# Substitutions in a minibinder against a Burkholderiaceae XRE family transcriptional regulator

Target sequence: MKAAAAKGSSRLVETPHPGTFLRDHVLPGLTLSVSQAARDLGISRQTLHRILDGSTAITPEMATRLGVLAGLPPIFWLRIQCEYDLQRARVSLADALLRIPRRTLPHKIMKELGALNGR

Starting binder: DFDRFREIYRRIKDPFGRAMFLLFFSHYLAVKNNRKKYAGDADAQEFLKEMDRYAAEFKRDPEAALRAFGNFNAASYRRFRRLFRLMGRIFYA

Folding the sequences together gives this model.
């Protein structure tokens, strides 16, 4: 049975791991092999492969190194990484979040605010 | 005009293209709205000049923005490298 429900879930555009942009567009745009990029960044090929396949986050240090290598400001890398991480956190924490209470302002503070408006 | 860029942004579905459009135009508006702060910064003036051209083009032809950012790939990256270098020197030096 083909699920029509899968079409409903596509309303939210998933943010890919920023390493996929580096792999698919930046390294090719610079005509850099993975081996040369790893040497230029001062990391092992293994570490770079983990970034490129999305299993390792782009940290602020790596975003800064990429800013030098690729010219893309560090905030670009970090914004995408943050969006990717939040997207994953919402999915992985769905049940736990249902148990976190929504704390409101204390009742006496709300009464004080109401009294000030009533004056 | 800010409404025009907000409408274009809403139409960009590529996550990388959306992030890139936001990067360019948020930094453009920061310089444009703070001209006194950037008056003596030659890189900021060049960035403003380049972005003024893009802003005028995209206002006149919003589809050009969707073509530029709707599939942000290696060619797009090469196309905009000069702007990336300018932003790096202005905001992240």
């Amino acid at each position: 049975m083909k699920a029509a429900a899968a079409k409903g879930s596509s309303r939210l555009v998933e943010t890919p791991h920023p390493g996929t942009f580096l792999r698919d567009h930046v390294l090719p745009g610079l005509t850099l092999s993975v081996s040369q990029a790893a040497r230029d960044l001062g990391i092992s090929r293994q570490t770079l492969h983990r970034i490129l396949d999305g299993s390792t986050a782009i940290t602020p240090e790596m975003a800064t190194r990429l800013g030098v290598l690729a010219g893309l400001p560090p905030i670009f890398w970090l914004r995408i990484q943050c969006e990717y991480d939040l997207q994953r956190a919402r999915v992985s924490l769905a049940d736990a979040l249902l148990r976190i209470p929504r704390r409101t302002l204390p009742h006496k503070i709300m009464k004080e605010l109401g009294a000030l408006n009533g004056r | 005009d800010f409404d025009r860029f907000r409408e274009i942004y809403r139409r960009i579905k590529d996550p990388f293209g959306r992030a890139m459009f936001l990067l360019f135009f948020s930094h453009y508006l920061a310089v444009k709205n703070n001209r006194k702060k950037y008056a003596g910064d030659a890189d900021a003036q060049e960035f403003l000049k380049e972005m003024d051209r893009y802003a005028a083009e995209f206002k006149r032809d919003p589809e050009a923005a969707l073509r530029a950012f709707g599939n942000f790939n290696a060619a797009s990256y090469r196309r905009f490298r000069r702007l990336f270098r300018l932003m790096g020197r202005i905001f992240y030096a």

All structures and changes in binding were computed predictions, not measurements.

## Step 1

The variant carrying p.Arg78Glu, p.Phe84Lys and p.Tyr92Gln was far inferior by the score to its parent, the starting binder. In the parent, Arg78 had hydrogen-bonded to the backbone of target Gly29, while Phe84 and Tyr92 together covered target Gly71 to Ile75. The variant could not be placed reliably. Polar side chains probably suited this nonpolar stretch poorly.

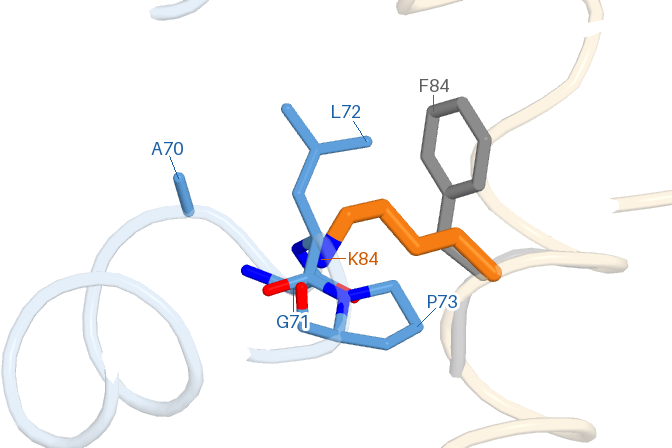
p.Phe84Lys overlaid on the parent's pose near target Ala70 to Pro73, with the old side chain gray, the new one orange and target residues blue. Only one of the repeated predictions is pictured each time, with dashes for its possible hydrogen bonds; some don't hold up in repeat predictions, and the text doesn't count them.

## Step 2

Together, p.Lys13Glu and p.Ser26Glu were superior by the score and were carried forward. On binder helix 2, Ser26 had lacked a steady partner, whereas Glu26 formed a salt bridge with target Arg79. This charge pairing probably explained the gain, since binder loop residue 13 only grazed target Val13 in either form.

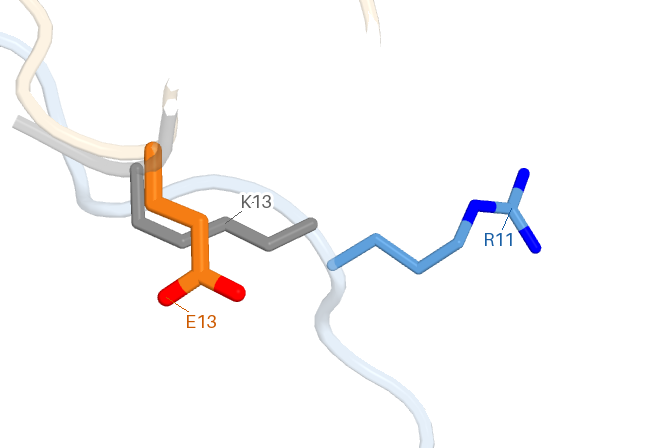
p.Lys13Glu with target Arg11.

## Step 3

Adding p.Leu22Glu, p.Ala74Ser and p.Arg78Leu gave a design superior by the score, which became the parent. Leu22 had only brushed target Arg79; Glu22 gave it a second salt bridge, despite the like charge of target Glu83 nearby. On binder helix 5, Ser74 added a hydrogen bond to the backbone of target His25. Leu78 stayed against target Gly29 but lost the arginine's hydrogen bonds. The new polar contacts may have outweighed that loss.

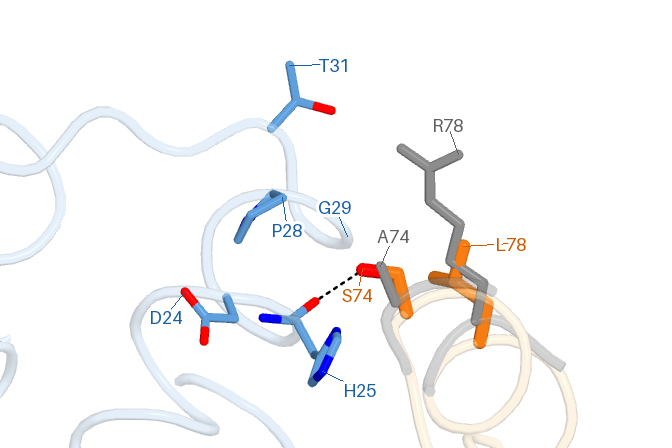
p.Ala74Ser and p.Arg78Leu with target His25, Pro28, Gly29 and Thr31.

## Step 4

The pair p.Asn73Ser and p.Leu78His was inferior by the score and was dropped. Ser73 still lay against target His25, and His78 gained a hydrogen bond to the backbone of target Gly29. However, binder Ser74 lost its bond to the backbone of target His25, a possible cost.

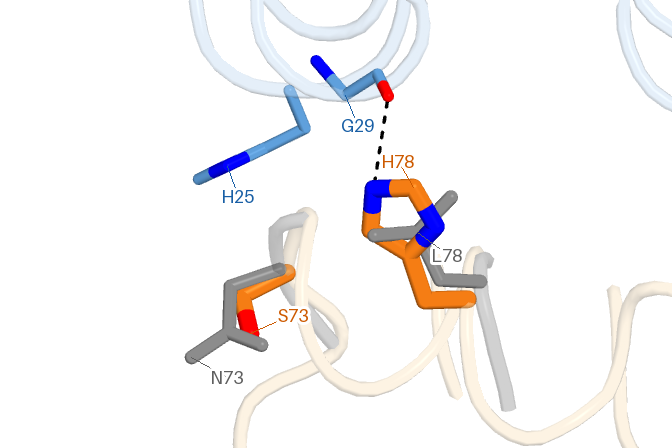
p.Leu78His and p.Asn73Ser with target His25 and Gly29.

## Step 5

With p.Leu23Val, p.Met87Ala and p.Gly88Asp, the score was essentially unchanged, and the parent stood. Val23 kept the leucine's contacts with target Ile75 and Phe76, and traded target Arg79 for Pro73. Ala87 lost the methionine's contact with that proline, and Asp88 scarcely reached the target. Gains and losses may have cancelled.

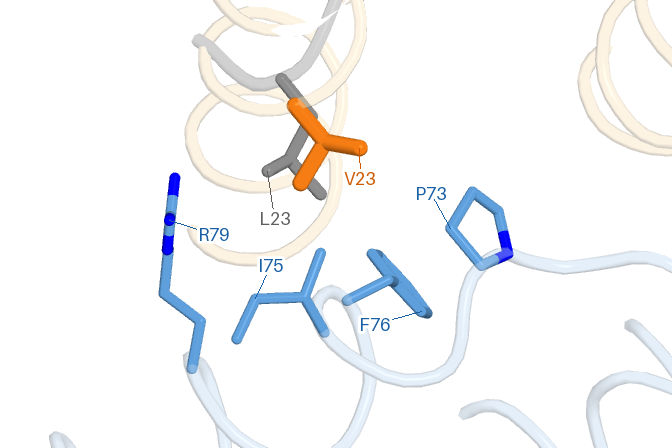
p.Leu23Val with target Pro73, Ile75, Phe76 and Arg79.

## Step 6

Combining p.Phe16Gln, p.Leu23Ala and p.Tyr92Phe proved far inferior by the score. Binder Phe16 had rested on target Pro16, Phe21 and Ile80, and glutamine kept only the last two. Ala23 gave up most of the leucine's packing, while Phe92 retained target Pro73 and Pro74. Poorer hydrophobic coverage by helix 2 was a plausible cause.

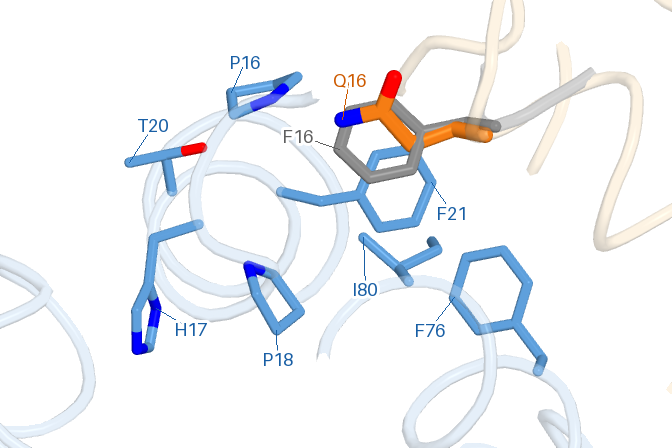
p.Phe16Gln with target residues including Pro16, Phe21 and Ile80.

## Step 7

The substitutions p.Arg81Tyr and p.Met87Gln left the score about level and were not kept. Like the arginine, Tyr81 only skimmed target Leu30 and Ala70, and Gln87 preserved the contact with target Pro73. Both binder positions appeared tolerant.

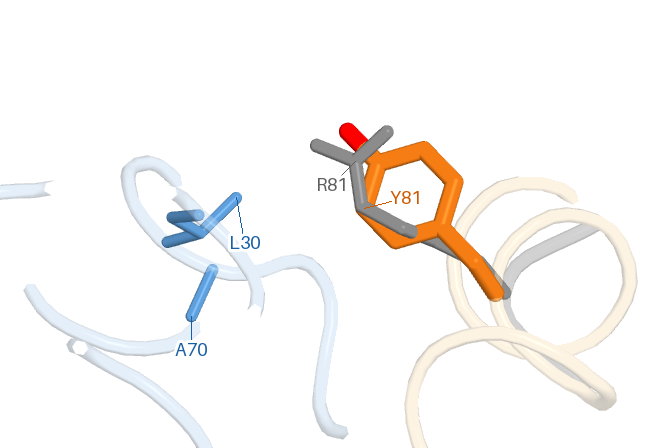
p.Arg81Tyr with target Leu30 and Ala70.

## Step 8

A variant with p.Leu23Gly and p.Glu26Asp was comparable by the score to the parent, which was retained. Asp26 maintained the salt bridge with target Arg79, although binder Glu22 lost its own. Gly23 shed most of the leucine's contacts. New packing of binder Met20 against target Phe21 and Leu72 may have compensated.

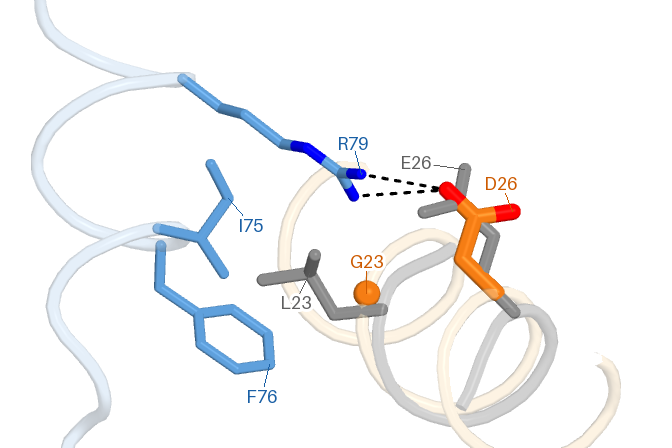
p.Leu23Gly and p.Glu26Asp with target Ile75, Phe76 and Arg79.

## Step 9

By the score, p.Phe16Lys, p.Leu23Gln and p.Tyr77Phe were jointly far inferior. Lys16 put a charge against nonpolar target Phe21, Phe76 and Ile80, and Gln23 lost the leucine's contacts with target Phe76 and Arg79. Lacking a hydroxyl, Phe77 no longer bonded to the backbone of target Ala70. The binder shifted and its Glu26 salt bridge broke; any of these changes could have contributed.

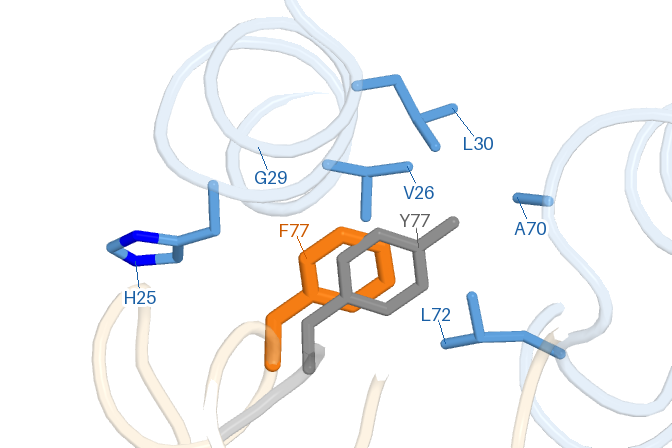
p.Tyr77Phe with target Val26, Gly29, Leu30, Ala70 and Leu72.

## Step 10

Introducing p.Phe16Asn and p.Phe72Ser made the design far inferior by the score. Both binder rings had leaned on target Phe21. In a shifted pose, Asn16 hydrogen-bonded to target Thr20 and Asp24, while Ser72 made only marginal contact. The new bonds apparently could not replace aromatic packing.

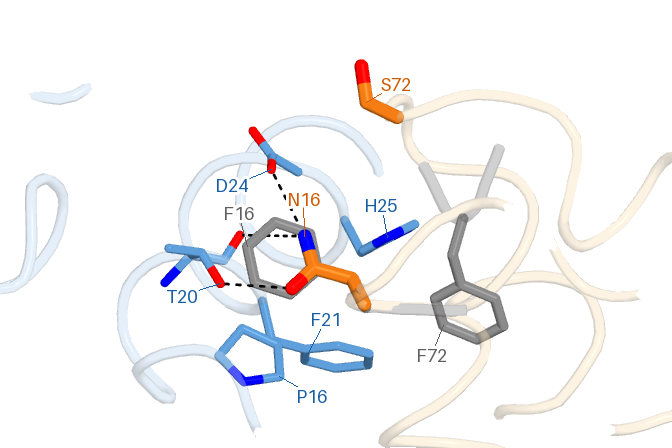
p.Phe16Asn and p.Phe72Ser with target Thr20, Phe21 and Asp24, the parent overlaid on the new pose.

## Step 11

The changes p.Ser74Ile and p.Phe84Met roughly tied with the parent by the score and were not adopted. Ile74 exchanged the serine's side-chain hydrogen bond for packing against target Pro28 and Gly29. Met84 kept target Leu72 and added Pro73, suggesting that a flexible nonpolar chain could stand in for the ring.

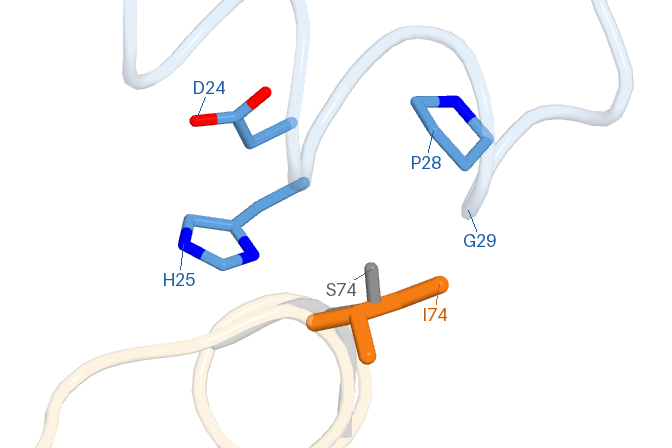
p.Ser74Ile with target Asp24, His25, Pro28 and Gly29.

## Step 12

The set p.Met20Gln, p.Phe72Asn and p.Phe84Leu was far inferior by the score. The original residues had touched target Phe76, Phe21 and Leu72, respectively. No dependable pose emerged, perhaps because three hydrophobic contacts were altered at once.

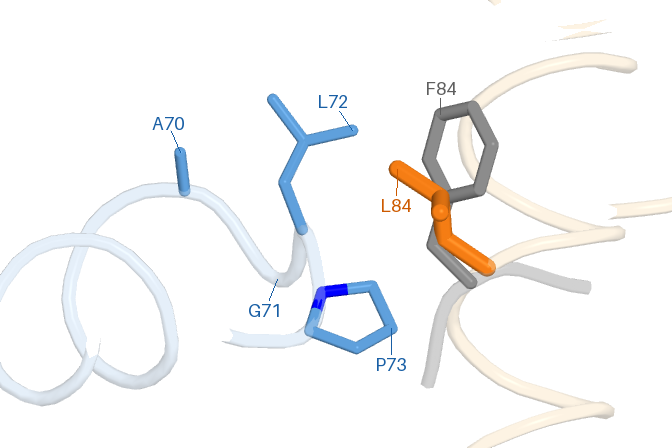
p.Phe84Leu with target Ala70 to Pro73.

## Step 13

Pairing p.Leu23Pro with p.Phe84Ile yielded a far inferior score. Pro23 lay on target Pro73 and Ile75 but lost Phe76 and Arg79, while Ile84 kept target Leu72 and added Gly71. Because glycine had been tolerated at binder position 23, helix distortion by proline seemed likelier than lost bulk, although Ile84 could not be excluded.

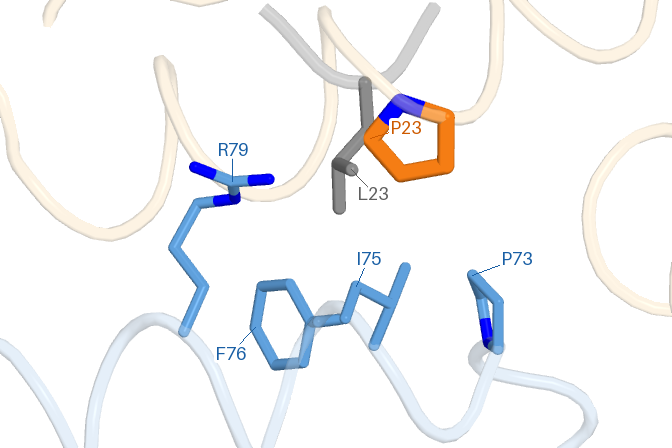
p.Leu23Pro with target Pro73, Ile75, Phe76 and Arg79.

## Step 14

The variant with p.Arg10Ala, p.Ala19Val, p.Leu23Val and p.Ser76Ala was superior by the score and became the parent. Val19 kept the alanine's contacts with target Phe76 and Ile80 and also reached Arg79. Val23 again traded target Arg79 for Pro73, and binder positions 10 and 76 had no stable contacts before or after. As Val23 had appeared in the neutral step 5, fuller packing by Val19 was a plausible, though not isolated, cause.

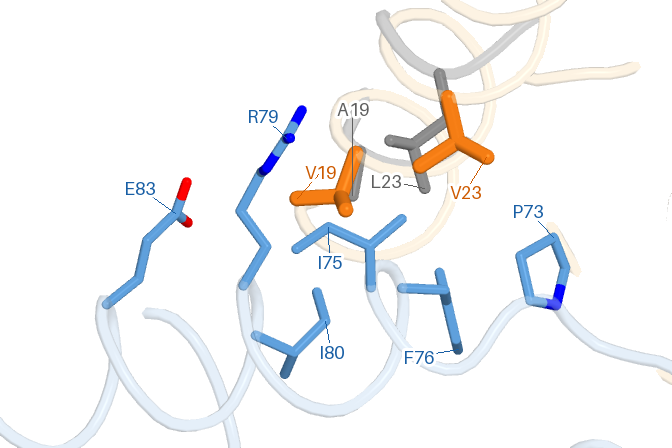
p.Leu23Val and p.Ala19Val with target Pro73, Ile75, Phe76, Arg79 and Ile80.

## Step 15

Against this parent, p.Glu26Asp, p.Phe72Glu and p.Ser74Lys were far inferior by the score. Asp26 still paired with target Arg79, but Glu72 lost target Phe21, and Lys74 lost both hydrogen bonds to target His25. Since Asp26 had been tolerated in step 8, the other two substitutions were the likelier causes.

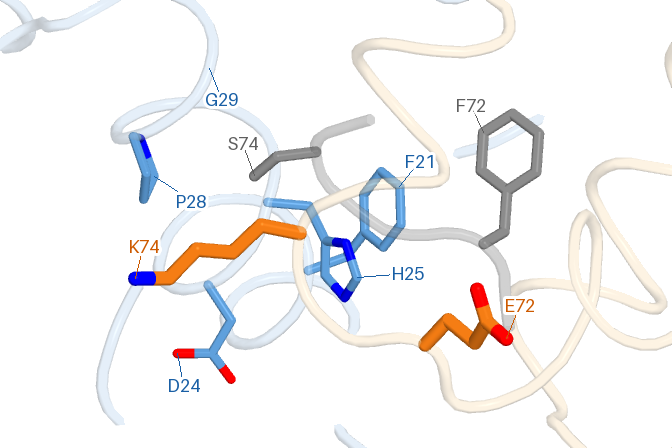
p.Ser74Lys and p.Phe72Glu with target Phe21, Asp24 and His25.

## Step 16

A design bearing p.Glu26Leu and p.Phe84Tyr was far inferior by the score. Leu26 could not form the salt bridge with target Arg79, and Tyr84 kept target Gly71 and Leu72 but lost Pro73. The missing charge, the added hydroxyl or both may have been responsible.

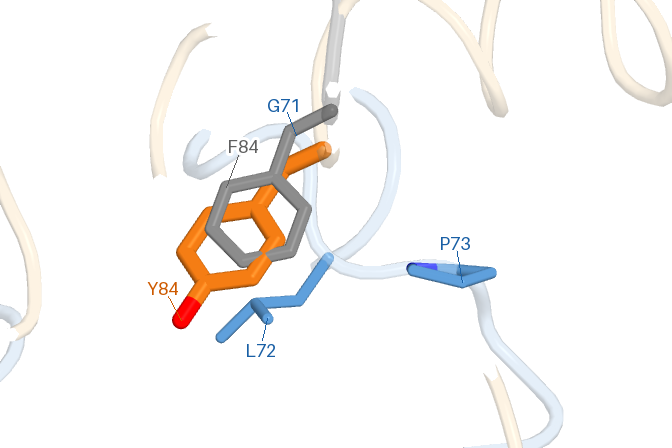
p.Phe84Tyr with target Gly71, Leu72 and Pro73.

## Step 17

With p.Asn73Leu, p.Leu78His and p.Tyr92Phe, the design was far inferior by the score. These positions lost target His25, Gly29 and Pro73, respectively. The binder shifted and its Phe72 left target Phe21, suggesting a wider disruption around the start of helix 5.

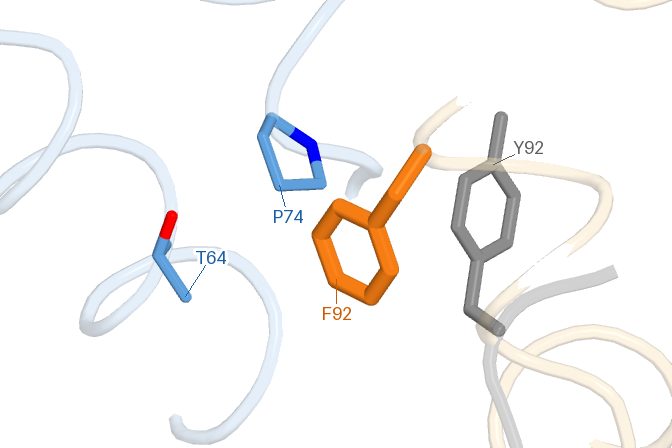
p.Tyr92Phe with target Thr64 and Pro74, the parent overlaid on the new pose.

## Final design and what the predictions favored

The best design came from step 14 and was far superior to the start by the score, with a confidently predicted interface. It carried p.Arg10Ala, p.Lys13Glu, p.Ala19Val, p.Leu22Glu, p.Leu23Val, p.Ser26Glu, p.Ala74Ser, p.Ser76Ala and p.Arg78Leu.

Final binder: DFDRFREIYARIEDPFGRVMFEVFFEHYLAVKNNRKKYAGDADAQEFLKEMDRYAAEFKRDPEAALRAFGNFNSAAYLRFRRLFRLMGRIFYA

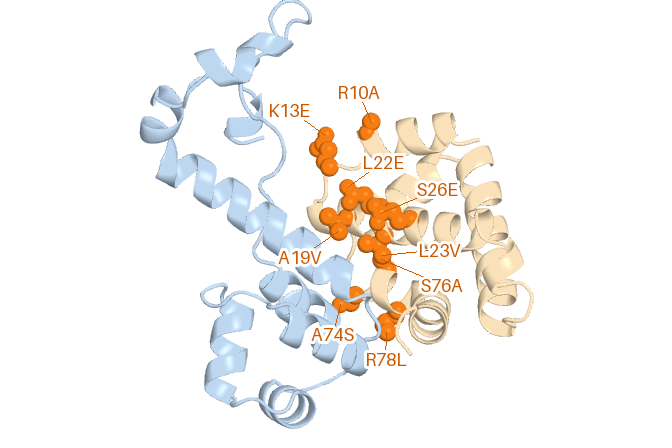
The final complex, with the target pale blue, the binder pale orange and side chains that differ from the start as orange spheres.

The predictions favored a hydrophobic interface with acidic partners for target Arg79, supplied by binder Glu22 and Glu26. Binder Phe16 and Phe72 placed aromatic rings on target Phe21, while Val19, Met20 and Val23 covered the nonpolar surface around target Phe76. On helix 5, the hydroxyls of Ser74 and Tyr77 bonded to the backbones of target His25 and Ala70, and phenylalanine or methionine at position 84 suited target Leu72 and Pro73.

The predictions disfavored variants with polar or charged residues at binder positions 16 or 72, proline at 23, leucine in place of the acid at 26, or replacement of Asn73 alongside histidine at 78. Every step combined substitutions, so these individual preferences remained inferences.